# Reading the interface between a minibinder and YoeB

The starting design is a 63-residue minibinder that lays its third helix against the bacterial toxin YoeB, across a surface built from helices and a stretch of strand.

Target sequence: MSVHGNELIYDKDFQKDVHRLPSEIQDKLAELIDILRGDPFAPLLHTKPLSAPLQGIFSFRIMRDWRVGFKFSAQHVIQLLAADRRDKIYKRLLRKL

Starting binder sequence: MPPPPSSIDDAARRLLREARTPRARRIVRRGARRLRRRYGDSSSPLLLIINFDEIRSAVRAAN

Folding the sequences together gives this model.
């Protein structure tokens, strides 16, 4: 484990979401998790902050149609909240408030 | 940056090097045994990453 990385925490909902992703999306997400651990704002992730009422939550992209929501639970700890299609991720994150 | 683990056994071997107490070593062995039962030898890379990140957290707490 890198000394200058982020610790990742995986919510139970996120883990359930992962099992339902198509295999191609799972493979890409494995690559992106490694990038996220080093720099959650790396350009490849296309990370954006979400607006009200989801302030403090960020999303990054898995290819064109899939998104992951995450937040910082401490300075160097990232909590992965949900993974879903781009048209569903916002409502999924609202339910976790 | 180390490469992602290629198997349950590979990931377990790496975590055993981080385990400094008998309790931490038991956590790795039990976790690896549970994952072998659930997934056999056909875990996806993503599932290995997620499950072993959680085992690593428990190892650090037990060290």

Every structure and binding outcome here is computed, and none is measured.

On the binder's third helix, L46, L47, I49 and I50 cover a patch that includes the target's Y10, V18, H19, L29 and A30. Polar contacts surround them. Binder Y39, in the second helix, hydrogen-bonds to target H19, binder S44 to target Q26, and binder E54 to target Q15, while binder D53 engages the target's Y10 and R37.

All substitutions are in the binder, and each variant is made from, and compared with, the best design so far.

## Along the third helix

Is the S57R variant predicted to be the better binder here? Yes, it is predicted better and becomes the best design so far. Serine at this third-helix position only grazes target E7. The longer, positively charged arginine forms a salt bridge with that glutamate, hydrogen-bonds to the backbone of target L8 and rests against target I9. Reaching the strand plausibly accounts for the gain in this design.

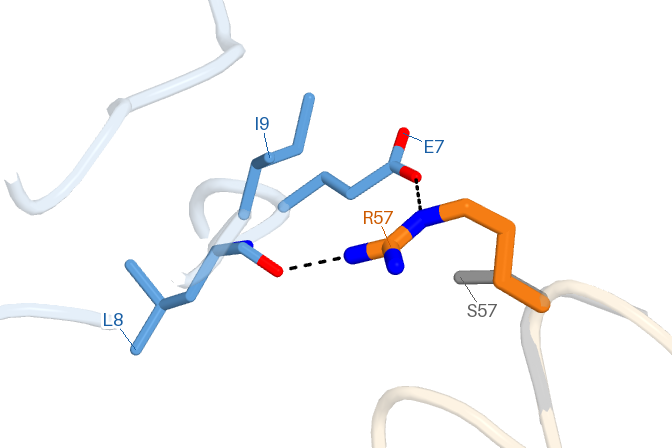
S57R beside target E7, L8 and I9, with the old side chain in gray, the new one in orange and target residues in blue. Only one of the repeated predictions is pictured each time, with dashes for its possible hydrogen bonds; the text follows the consensus of the predictions, so the two can differ.

Is the variant with L46V and L47I going to bind the target worse? No, it is predicted to bind better, and both substitutions are kept. The smaller valine retains leucine's contacts with target Q26, L29 and A30 but lets go of V18, while isoleucine lies against target H19 as before. Both new side chains branch close to the backbone and may fit this surface more neatly, though the contacts show no clear reason and neither can be credited alone.

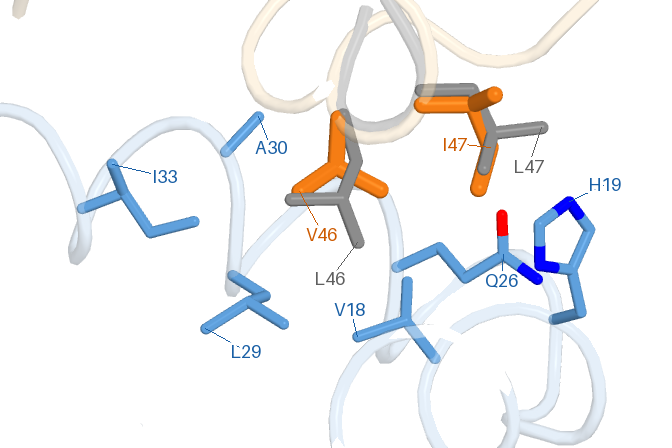
L46V and L47I with target V18, H19, Q26, L29, A30 and I33.

How does the D53Y variant bind compared with the best design so far? Far more weakly, by prediction, so aspartate stays. Binder D53 lies against target Y10, hydrogen-bonds to it and forms a salt bridge with target R37. With tyrosine, the binder cannot be placed reliably. A likely reason is that a neutral ring cannot replace the carboxylate serving both partners.

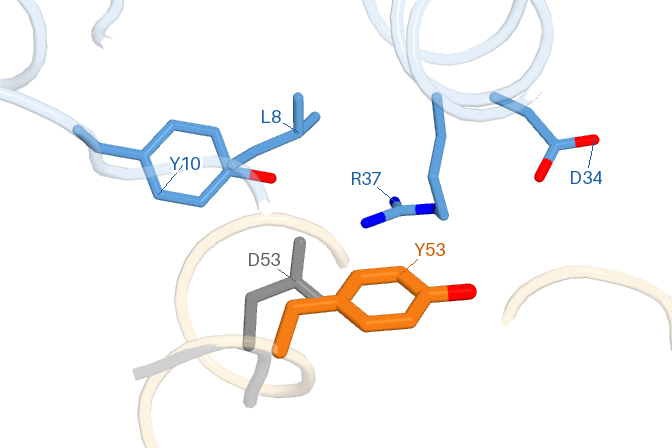
D53Y with target L8, Y10, D34 and R37.

What is the verdict on V46M with R57K: tighter, looser or the same? Predicted looser, and the pair is dropped. Methionine adds target V18 and I33 to valine's contacts, and lysine keeps the salt bridge to target E7 while bonding to the L8 backbone. Elsewhere, binder E54 loses its hydrogen bond to target Q15. The helix may sit less comfortably despite the added contacts, but either substitution could be responsible.

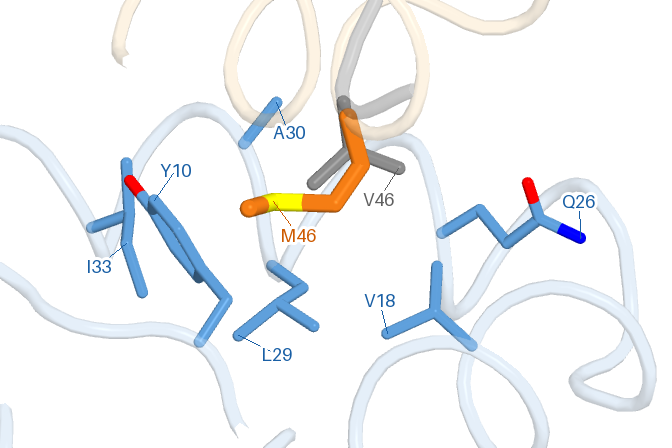
V46M among target Y10, V18, Q26, L29, A30 and I33.

Is R57F predicted to improve binding? No, it is predicted worse, and arginine remains. Phenylalanine leans on target E7 and L8 but cannot form arginine's salt bridge. Covering a charged glutamate with a large nonpolar ring may carry a cost of its own, since it displaces water without offering a polar partner.

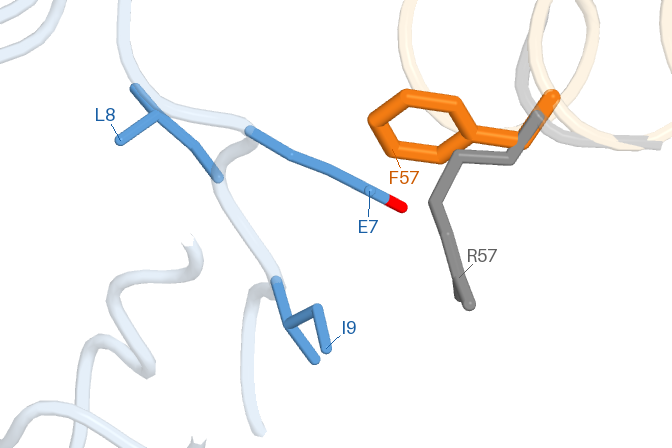
R57F next to target E7, L8 and I9.

Is the D53T variant going to bind worse? Yes, far worse in the prediction, and it is set aside. The model finds no dependable arrangement for the complex. Threonine is small and polar, so bulk is an unlikely explanation. More probably, its hydroxyl cannot stand in for the charged group linking target Y10 and R37.

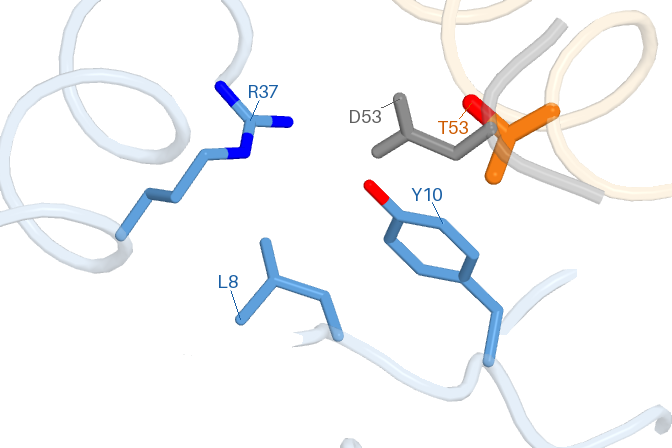
D53T with target L8, Y10 and R37.

## The binder's loops and the nonpolar patch

How does P2A compare with the best design so far? Its predicted binding is about the same, and proline is retained. Position 2 lies in the binder's N-terminal loop, where neither proline nor alanine makes lasting contact with the target, so there is little at the interface to change.

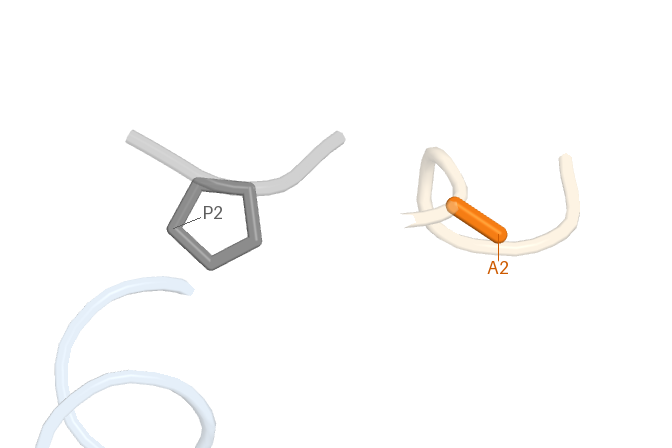
P2A, with the old binder laid onto the new pose and no target residue near enough to draw.

Do M1Y and V46H together make binding tighter, looser or the same? Much looser, as computed, so neither is kept. Binder M1 has no steady partner, whereas V46 nestles against target Q26, L29 and A30. The variant's position on the target is uncertain. A larger, polar histidine in that mostly nonpolar site is the natural suspect, although the pairing leaves this unproven.

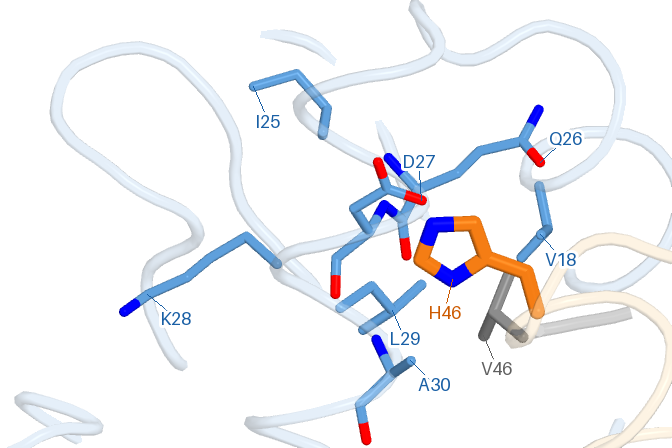
V46H, with the variant laid onto the earlier design's pose, near target residues including V18, Q26, L29 and A30.

Is the S43I variant predicted to be the better binder? Yes, and it becomes the best design so far. Neither serine nor isoleucine at this loop position touches the target consistently, so direct contact does not explain the result. Nearby, binder I47 gains contact with target V18, which may mean that the loop influences how the third helix settles.

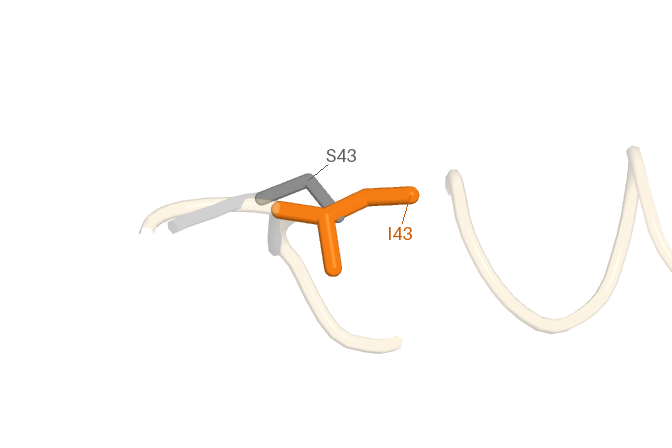
S43I, with no target residue close enough to be drawn.

## The middle of the binding face

Will V46K with I50L bind the target worse? Yes, the prediction is far worse, and both are discarded. Binder V46 now touches target V18 as well as Q26, L29 and A30, and binder I50 sits against target Y10, Q15 and V18. The variant yields no trustworthy complex. Burying lysine's charge could be costly, but leucine's different shape may also contribute.

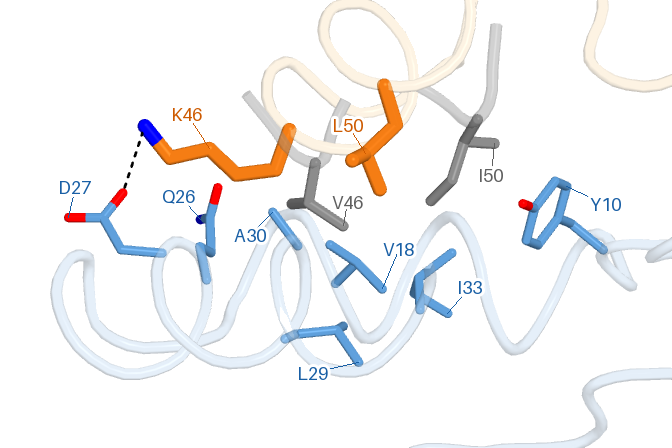
V46K and I50L with target residues including Y10, V18, Q26, L29 and A30.

How does D53A bind next to the best design so far? It is predicted to bind far more weakly and is not carried forward. Alanine suits a helix, but its methyl group can make neither the hydrogen bond to target Y10 nor the salt bridge to target R37, and no convincing bound structure emerges. Simply trimming the side chain points again to the carboxylate as the important feature.

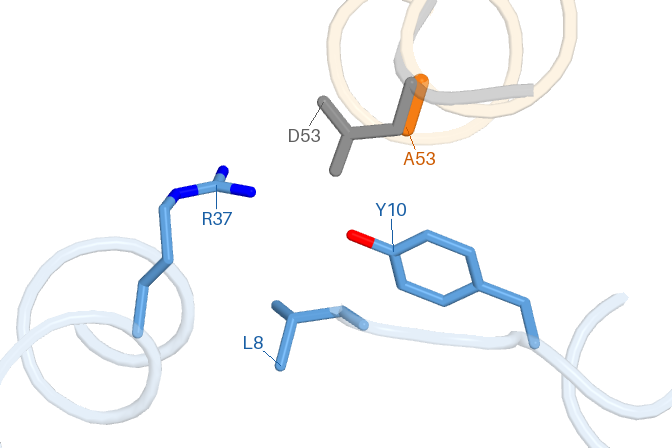
D53A, with the variant laid onto the earlier design's pose, beside target L8, Y10 and R37.

What is the call on I50F: tighter, looser or the same? About the same in the prediction, so isoleucine stays. Phenylalanine preserves the contacts with target Y10, Q15 and V18 and also reaches F14. However, binder V46 and I47 both lose target V18, and binder R56 comes close to the like charge of target R37, while binder R57 settles against target E7. The gains and losses may roughly cancel.

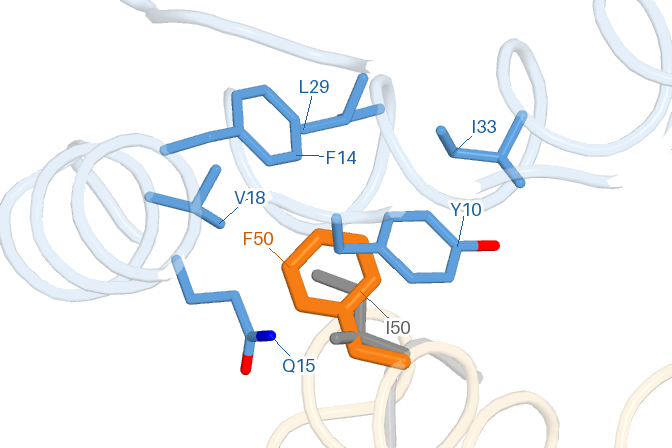
I50F among target Y10, F14, Q15, V18, L29 and I33.

Is the variant with P4K and S44A predicted to bind better? No, far worse, and neither is adopted. Both positions lie in binder loops: P4 has no stable target contact, while S44 hydrogen-bonds to target Q26. The variant cannot be docked with confidence. Losing serine's hydroxyl is a plausible cause, but its effect cannot be separated from that of the new lysine.

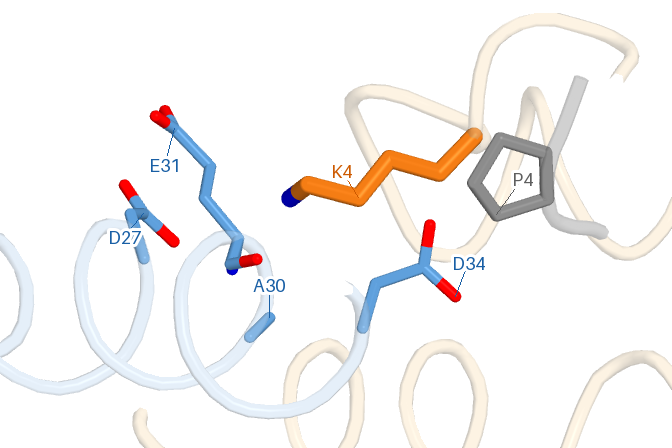
P4K with target D27, A30, E31 and D34.

Is I49V with I50Y going to bind worse? Yes, it is predicted worse, so both isoleucines remain. Binder I49 rests on target A30, whereas the shorter valine only brushes target Y10, I33 and R37. Tyrosine keeps the contacts of position 50 and adds a hydrogen bond to target H19, but binder I47 loses target V18. Looser packing may outweigh the new bond, with each substitution's share unknown.

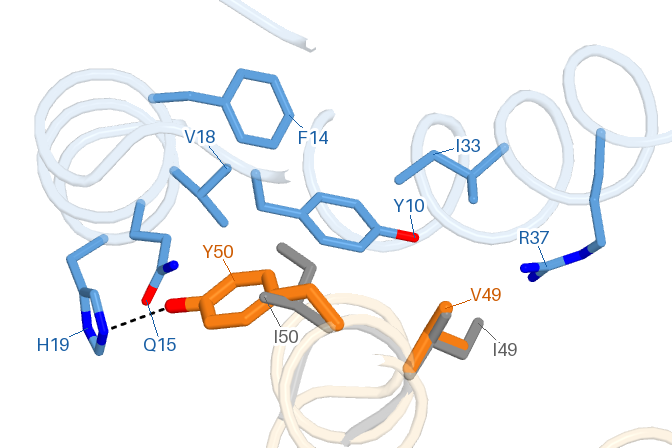
I49V and I50Y with target Y10, F14, Q15, V18, H19, I33 and R37.

How does the I47R variant compare? Its computed binding is far weaker, and it is rejected. Isoleucine supplies a compact nonpolar surface against target V18 and H19. Arginine leaves the binding arrangement unresolved, perhaps because a long, charged side chain fits poorly there and finds no acidic partner in either residue.

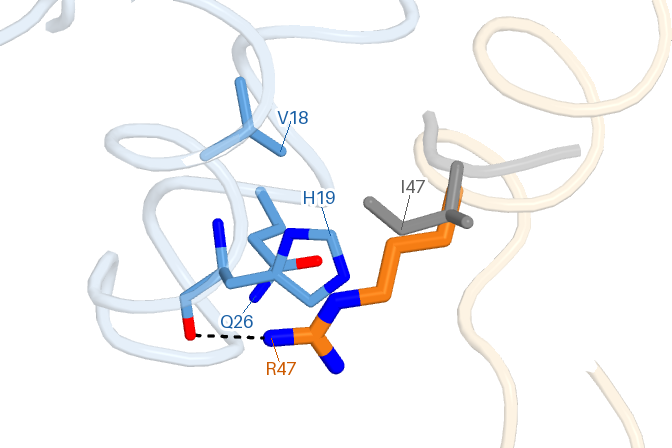
I47R beside target V18, H19 and Q26.

## Across the target's strand and helices

Does R57S give tighter, looser or unchanged binding? Roughly unchanged, by prediction, and arginine is kept. Returning to serine gives up the salt bridge to target E7 and the contact with target I9, leaving only a light touch on E7. The contacts do not explain why this costs so little when S57R helps the starting design. Possibly the substitutions at 43, 46 and 47 make the binder less dependent on this edge.

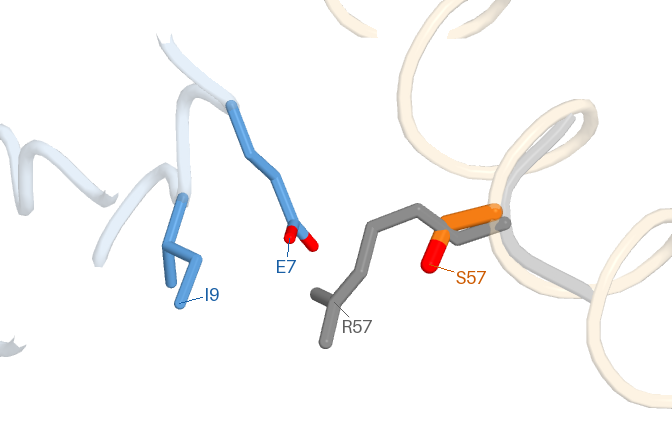
R57S with target E7 and I9.

Is V46R predicted to make a better binder? No, a far worse one, so valine stays. Valine fits against target V18, Q26, L29 and A30, while the arginine variant has no reliable placement. This substitution comes alone, so it supports the inference that the site disfavors large polar or charged groups, in line with the paired variants carrying histidine and lysine.

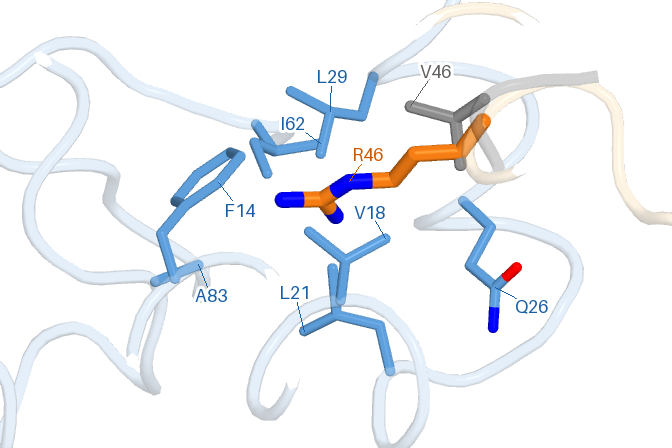
V46R, with the variant laid onto the earlier design's pose, among target residues including F14, V18, L21, Q26 and L29.

Will the variant with D53I and R57N bind worse? Yes, it is expected to bind far worse and is left behind. It removes the charges that pair with target R37 and E7, and the modelled complex is too uncertain to read. The two effects are not separated here, though the single substitutions at binder position 53 suggest that losing aspartate could be enough.

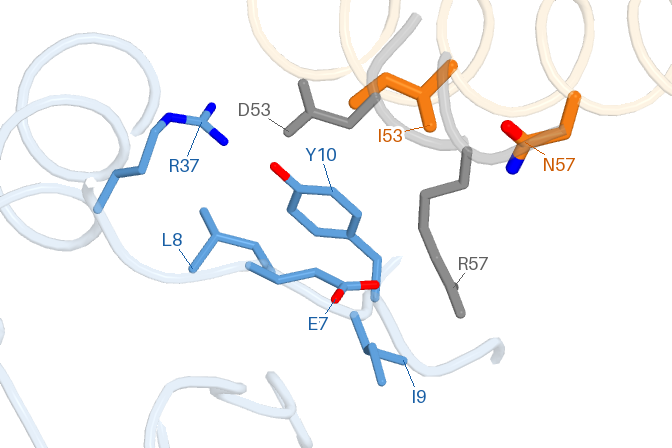
D53I and R57N with target E7, L8, I9, Y10 and R37.

How does P4H bind compared with the best design so far? About equally well in the prediction, so proline remains. Proline in this N-terminal loop has no persistent target contact, and histidine merely skims target D34. So slight an encounter probably adds little.

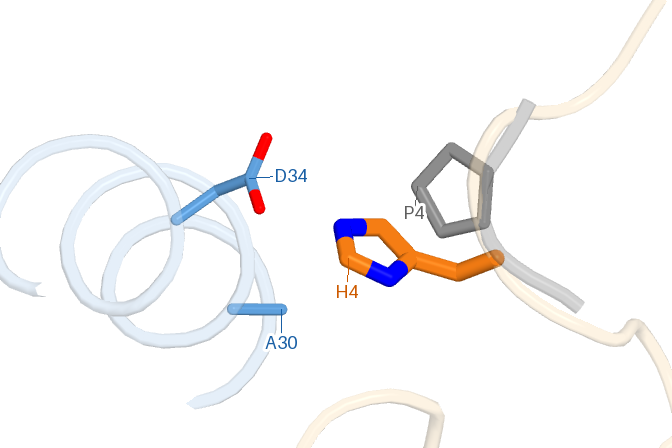
P4H near target A30 and D34.

## The interface as a whole

The best design overall carries S43I, L46V, L47I and S57R. It is predicted to bind far better than the starting design, and its interface is modelled with confidence.

Final binder sequence: MPPPPSSIDDAARRLLREARTPRARRIVRRGARRLRRRYGDSISPVILIINFDEIRRAVRAAN

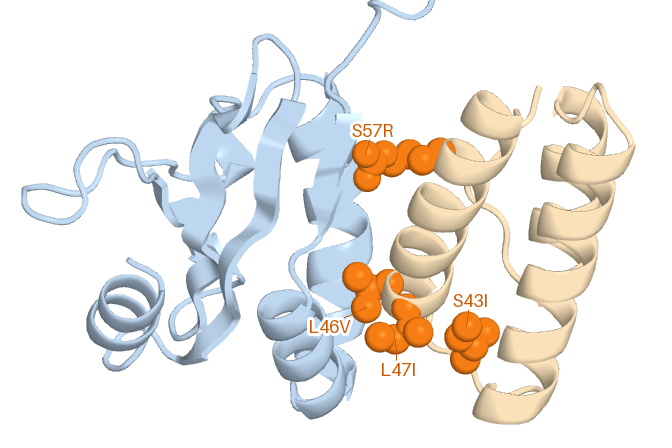
The whole final complex, with the target in pale blue, the binder in pale orange and side chains that differ from the start as orange spheres.

The predictions favor a binder that offers YoeB a compact nonpolar helix face with an aspartate beside it. Binder D53 links target Y10 and R37, and every variant replacing it fares far worse. Valine at binder position 46 and isoleucines at 47, 49 and 50 suit the patch around target V18, L29 and A30. Position 50 also accepts phenylalanine, without a predicted gain.

Around that core, the favored design keeps hydrogen bonds from binder Y39, S44 and E54 to target H19, Q26 and Q15, respectively, although none is tested alone. Isoleucine is preferred to serine at binder position 43 despite making no steady contact. At position 57, arginine complements target E7, but serine does about as well in the final setting.

The predictions argue against removing binder D53, placing large polar or charged side chains at 46 or arginine at 47, and putting phenylalanine at 57. Extra contacts from a larger side chain are no assurance of better predicted binding, so check what its neighbors lose when it goes in.